# Designing a minibinder against shikimate kinase

The target is shikimate kinase from Bacteroidota.

Target sequence: MGLTFYIGFMGCGKSTLGRLHAAEQGKRFVDLDAVFLQETGKTPAIYLTHKGEPAFRKEEQKVLHKTVAQWMADGRPAQIIACGGGTPCFFDNLQFMKEHGHVVFIDTPLATILDRLMRQPERWPLAQKQAPQILYKERRKWYEQAHERLVP

Starting minibinder: MSLEELLIMLVKAIMSGKAEDMRAALEQMKKELEALGEPTESVDSSIARVDSGSVDERRDAGDAAYDQVSEARFRRAQ

Backbone model:
Amino acid sequence: MGLTFYIGFMGCGKSTLGRLHAAEQGKRFVDLDAVFLQETGKTPAIYLTHKGEPAFRKEEQKVLHKTVAQWMADGRPAQIIACGGGTPCFFDNLQFMKEHGHVVFIDTPLATILDRLMRQPERWPLAQKQAPQILYKERRKWYEQAHERLVP
Amino acid sequence: MSLEELLIMLVKAIMSGKAEDMRAALEQMKKELEALGEPTESVDSSIARVDSGSVDERRDAGDAAYDQVSEARFRRAQ
């Protein structure tokens, strides 16, 4: 398979591990949040705050589809896409990922994630509005449906 | 040093969170890009941002430099 998606909770290290692994494996790396910023002019956090979650999730789905379409147009190179923490949890996004590539759940221990969130609170605004432990439990059922689990 | 090794070094510098590690990695990347005749604009911008004082700002600068060098690696492998 030429396409791999990294999914997992906010603060799990998807983008950092994705960049590291892509460099080690000679793969291209794409961060879906960066594509979102490029496409909309706003970071996911700003878009979510300004337009609300329903509008954000629709735009996120469009960005996911466009990123995969661009990957096909580029000749289906070996590529890792790092997804947002909520991306697989909405619409048919997880199934869409599984239809186009190999899905890897970055299963960083929750305690490590919580420590990271406390150190950089402005990066993850949803963690400010909800107890992150509760959101993690709700989302983990989506992440566990990945093809592969990676414990860093 | 290969472009792959530079990318790995840069990610490790980002993970360290230290401005001196970031500056050292970015300066090495600039030297290698110059030797290859590749554009250095994103790396130059990232070097200028290293002293911004925020961990998030240094991470963003490092990610931008990674992405430019990764694109150069991809083009040269074609």

All structures and outcomes described here are computed predictions, and none comes from an experiment.

## Two positions on binder helix 1

The first design makes the substitution S16E in binder helix 1, where S16 has no stable contact with the target. It scores above the starting sequence and becomes the template, the design on which further substitutions are made. E16 makes no stable contact either, but binder K12 now rests against target L20. A glutamate one turn from K12 may help position that lysine or steady the helix, so the benefit is probably indirect.

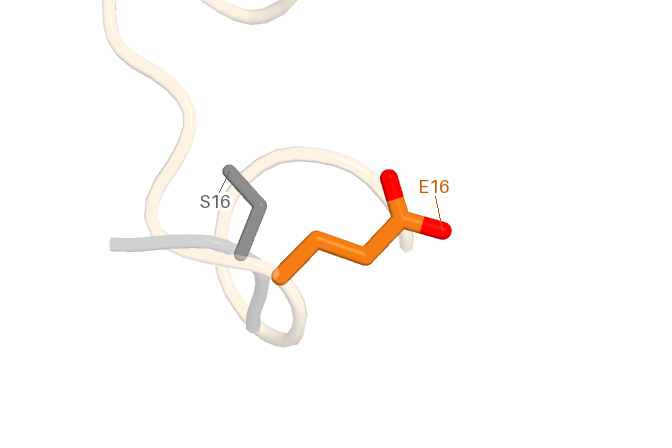
S16E is shown with the old side chain in gray and the new one in orange, with no target residue (blue in other close-ups) near enough to draw. The close-ups each come from a single predicted structure, whose polar contacts are dashed; the text counts only contacts that most of the models share.

The next substitution, E4Q, replaces a glutamate that only grazes target A23 and G26. Predicted affinity rises, and Q4 joins the template. The glutamine hydrogen-bonds to the backbone of target A23 and E24. The likely reason is that an amide can donate hydrogen bonds to backbone carbonyls, which a charged carboxylate cannot do.

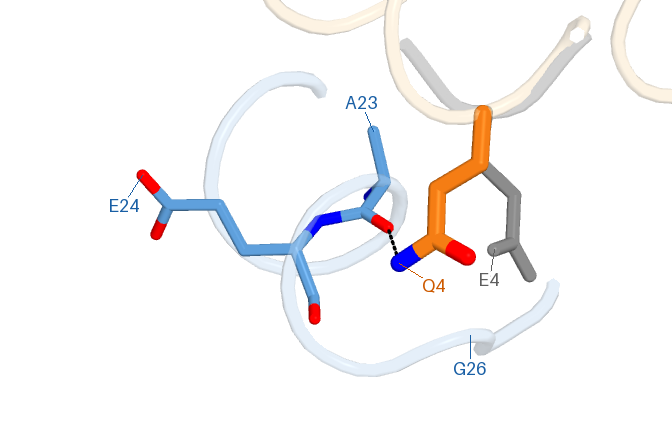
E4Q is shown with target A23, E24 and G26.

## The two ends of binder helix 4

In binder helix 4, D56Q replaces an aspartate that hydrogen-bonds to target Q120 and sits near the like charge of target E122. The design scores about level with the template, which keeps D56. Q56 lies against target R123 and hydrogen-bonds to it, apparently exchanging one polar partner for another of similar value.

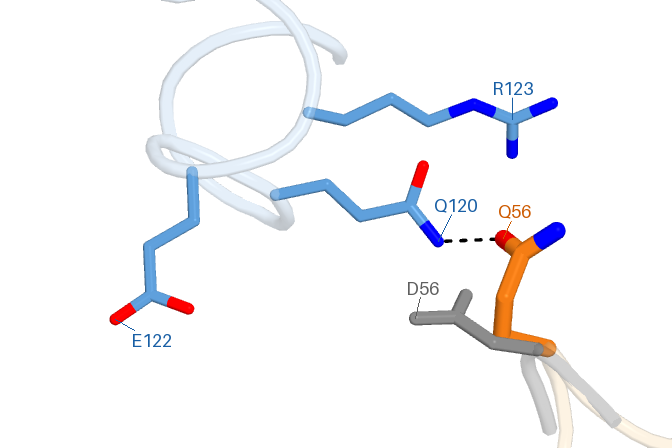
D56Q is shown with target Q120, E122 and R123.

Toward the other end of the helix, R73T shortens a residue that only brushes target G26 and K27. Predicted affinity is essentially unchanged, and R73 stays. T73 has no lasting contact with the target, which suggests that the arginine contributes little in this template.

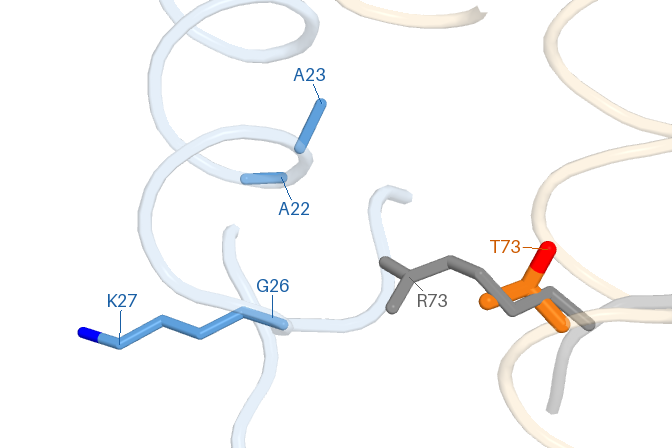
R73T is shown with target A22, A23, G26 and K27.

Next door, F74L replaces an aromatic ring that lies against target K27 and R28. The result is a predicted gain, and L74 is carried forward. The leucine keeps those partners and also reaches target G26. Elsewhere, binder L7 now meets target A23, binder V11 meets target T16, and binder R73 hydrogen-bonds to the A23 backbone. Binder M15 loses touch with target L20, and binder D56 loses its hydrogen bond to target Q120. The smaller side chain may fit the target loop better and let both helices settle differently.

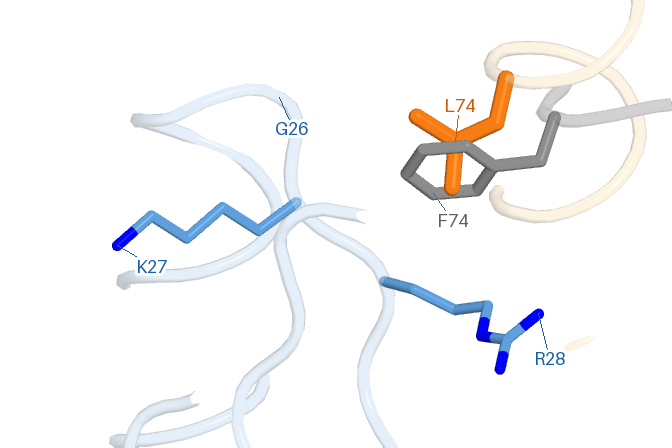
F74L is shown with target G26, K27 and R28.

D56S changes an aspartate whose only notable feature is now its closeness to the negative charge of target E122. There is no clear predicted change, so the template stands. S56 makes no stable contact, and any repulsion it relieves seems too weak to matter.

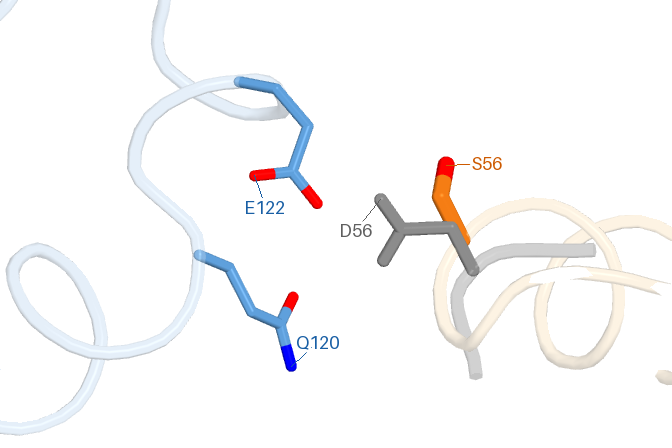
D56S is shown with target Q120 and E122.

## The surface from target R19 to E24

Y66E replaces a tyrosine in binder helix 4 that lies against target R19 and A23 and hydrogen-bonds to the backbone of both. This design scores far below the template, and Y66 is kept. The variant cannot be placed reliably on the target, so its contacts are unknown. Glutamate might seem a natural partner for R19, but it has neither the ring nor the hydroxyl, and losing them probably outweighs any charge attraction.

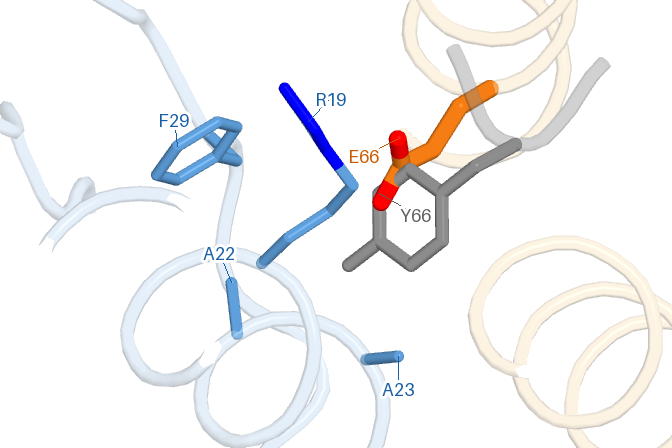
Y66E is shown with target R19, A22, A23 and F29.

On binder helix 1, I8F replaces an isoleucine nestled against target L20 and E24. Predicted affinity falls sharply, and the template retains I8. No dependable binding arrangement emerges for F8. Both side chains are hydrophobic, so shape is the likely issue: a larger, rigid ring may not fit where the helices meet.

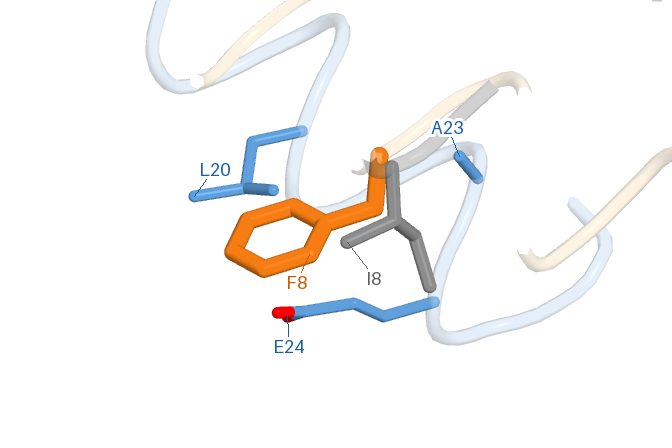
I8F is laid onto the template's pose, with target L20, A23 and E24.

The neighboring substitution, L7D, changes a leucine that touches target A23. A large predicted loss follows, and L7 stays. The position of the binder again becomes uncertain. Aspartate probably removes nonpolar packing and brings a charge against an alanine methyl group, which cannot replace the water that the charge would give up.

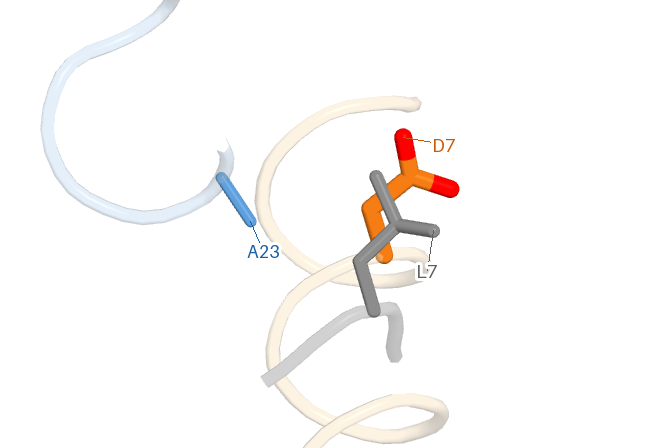
L7D is shown with target A23.

## The patch around target E122 and R123

R59N replaces an arginine in binder helix 4 that sits close to the like charge of target R123. The design scores about the same as the template and is not adopted. N59 has no stable target contact, while binder D60 gains a salt bridge to R123 and binder L74 loses contact with target G26. These changes may offset one another, or each may be minor.

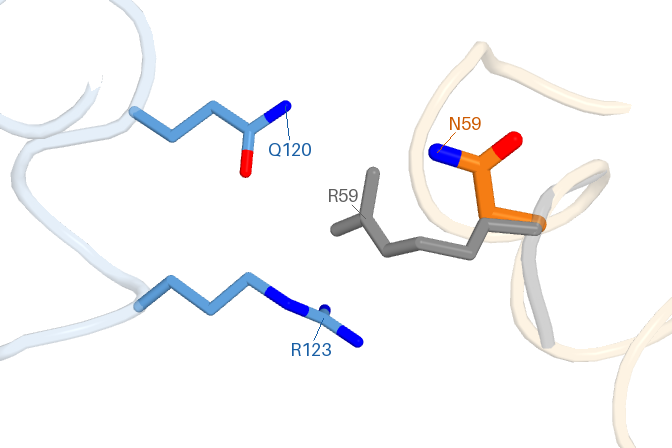
R59N is shown with target Q120 and R123.

R59W exchanges the same arginine, still near target R123, for a large aromatic residue. Predicted affinity falls, so R59 remains. W59 rests against target T16 and R123, and binder L74 again lets go of target G26. The contacts do not readily explain the result, since R59N also removes the charge and the G26 contact without a penalty. The bulk of tryptophan may be hard to accommodate here.

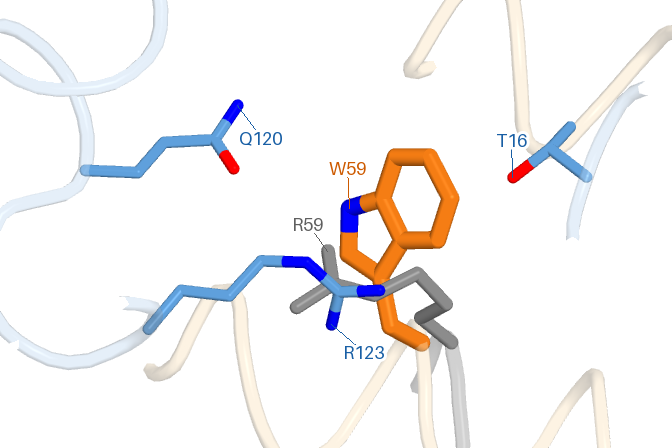
R59W is shown with target T16, Q120 and R123.

D56M puts a flexible, nonpolar side chain in place of the aspartate near target E122. Predicted affinity holds steady, and the template is unchanged. M56 lies along target E122 and R123, but packing against these charged, probably exposed side chains appears to be worth little.

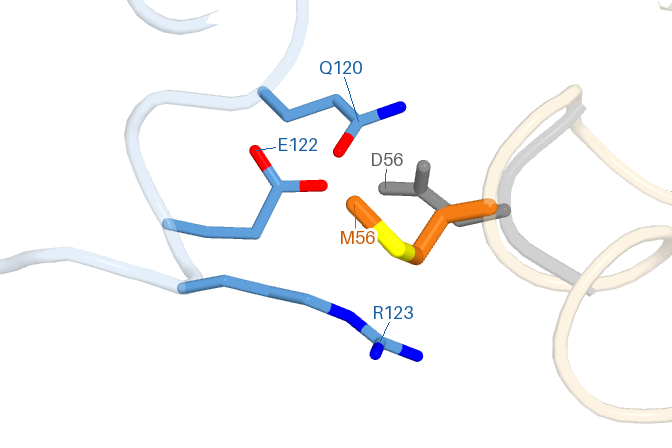
D56M is shown with target Q120, E122 and R123.

## The backbone of target A23 and E24

Q4D replaces the binder glutamine that, in the current template, hydrogen-bonds to the backbone of target E24. It scores below the template and is set aside. D4 only skims target A23. Binder R73 also moves its backbone hydrogen bond from target A23 to K27, binder L74 leaves target G26, and binder D56 meets target Q120. The likely cost is that aspartate, shorter and lacking a side-chain donor, cannot make the bond to E24.

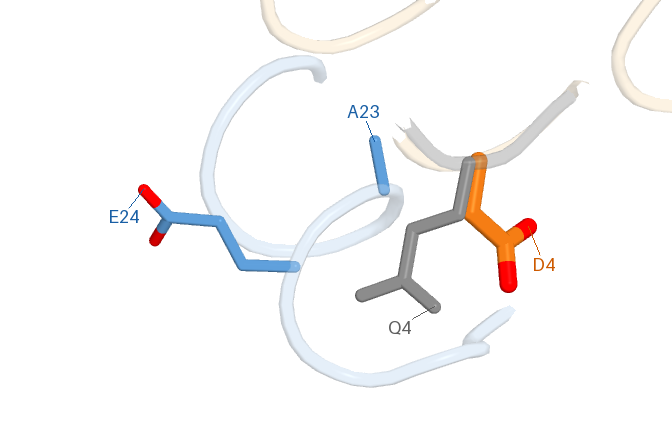
Q4D is shown with target A23 and E24.

Q4E swaps that same hydrogen-bonding glutamine for the original glutamate. The outcome is a predicted loss, and Q4 is kept. E4 makes only glancing contact with target A23 and E24, while binder L7 loses target A23 and binder V11 loses target T16. Glutamate is as long as glutamine, so reach alone seems insufficient. The position probably benefits from a donor, from the absence of negative charge near E24, or from both.

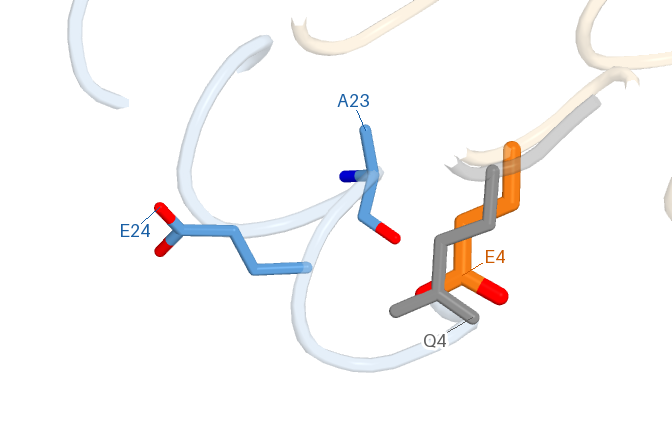
Q4E is shown with target A23 and E24.

## Aspartates on binder helix 4

D63G removes a side chain that lies against target R19 and forms a salt bridge with it. Predicted affinity falls, and D63 stays. G63 scarcely reaches R19, while binder D56 shifts away from target E122 and against Q120. The lost interaction with R19 is the probable cause, although glycine may also loosen the helix.

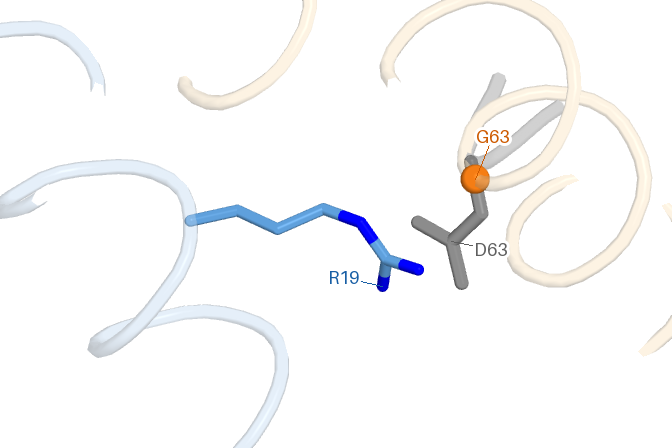
D63G is shown with target R19.

D63N replaces the same salt-bridging partner of target R19 with a neutral residue of similar size. This design scores on a par with the template, which keeps D63. N63 still rests against R19 and now hydrogen-bonds to it, although binder L7 and R73 lose their contacts with target A23, and binder L74 loses target G26. Taken with D63G, this suggests that a polar side chain engaging R19 matters more here than a formal charge.

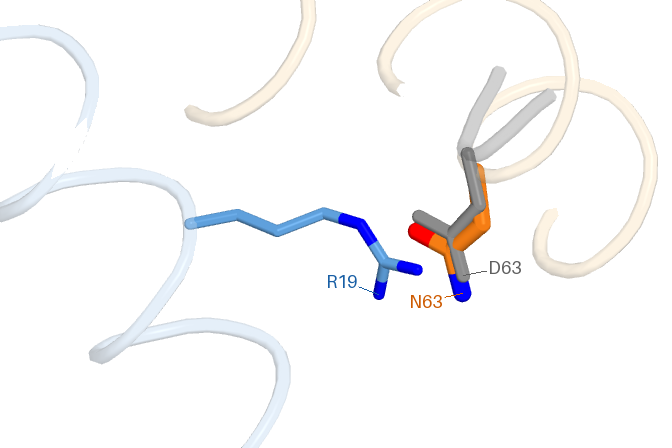
D63N is shown with target R19.

D56N makes the same acid-to-amide change beside the like charge of target E122. Predicted affinity hardly moves, and D56 is retained. N56 hydrogen-bonds to E122, and binder L74 loses contact with target G26. Even turning a possible repulsion into a hydrogen bond brings no evident benefit, so this position probably contributes little.

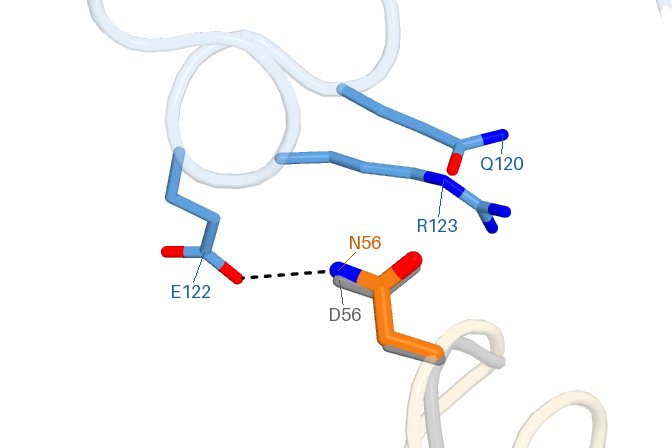
D56N is shown with target Q120, E122 and R123.

## The interface as a whole

The best design carries E4Q, S16E and F74L. It scores far above the starting minibinder, and its interface is predicted with confidence.

Final sequence: MSLQELLIMLVKAIMEGKAEDMRAALEQMKKELEALGEPTESVDSSIARVDSGSVDERRDAGDAAYDQVSEARLRRAQ

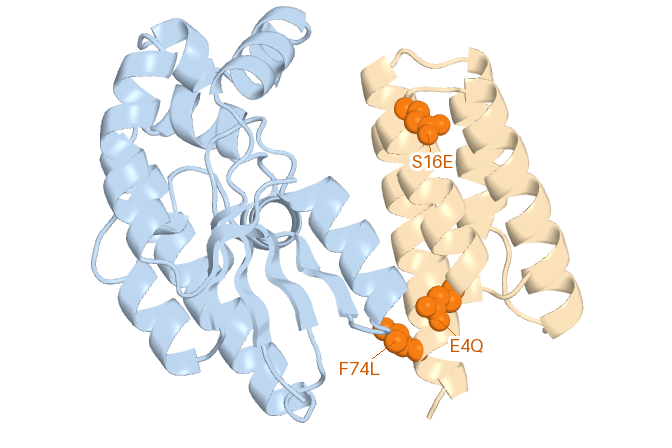
The final complex shows the target in pale blue and the binder in pale orange, with the side chains changed by E4Q, S16E and F74L as orange spheres.

The predictions favor a binder that lays helices 1 and 4 against the target's helical stretch from T16 to E24. Binder L7, I8 and Y66 appear to carry this interface, with aliphatic side chains against target L20, A23 and E24, and a tyrosine that both packs and hydrogen-bonds at target R19 and A23. Each is tested with only one alternative. Binder V11, K12 and M15 add packing, and D67 forms a salt bridge with target R19, but their individual importance is untested.

Around this center, the predictions favor a neutral hydrogen-bond donor, glutamine, at binder position 4, aspartate or asparagine at 63, and leucine over phenylalanine at 74. Glutamate is preferred to serine at 16, probably for an indirect reason. Position 56 accepts every replacement tried without a predicted gain, and R59N and R73T are similarly neutral.

The changes to avoid, by these predictions, are acidic residues at binder positions 4, 7 and 66, bulky aromatic rings at 8 and 59, and glycine at 63.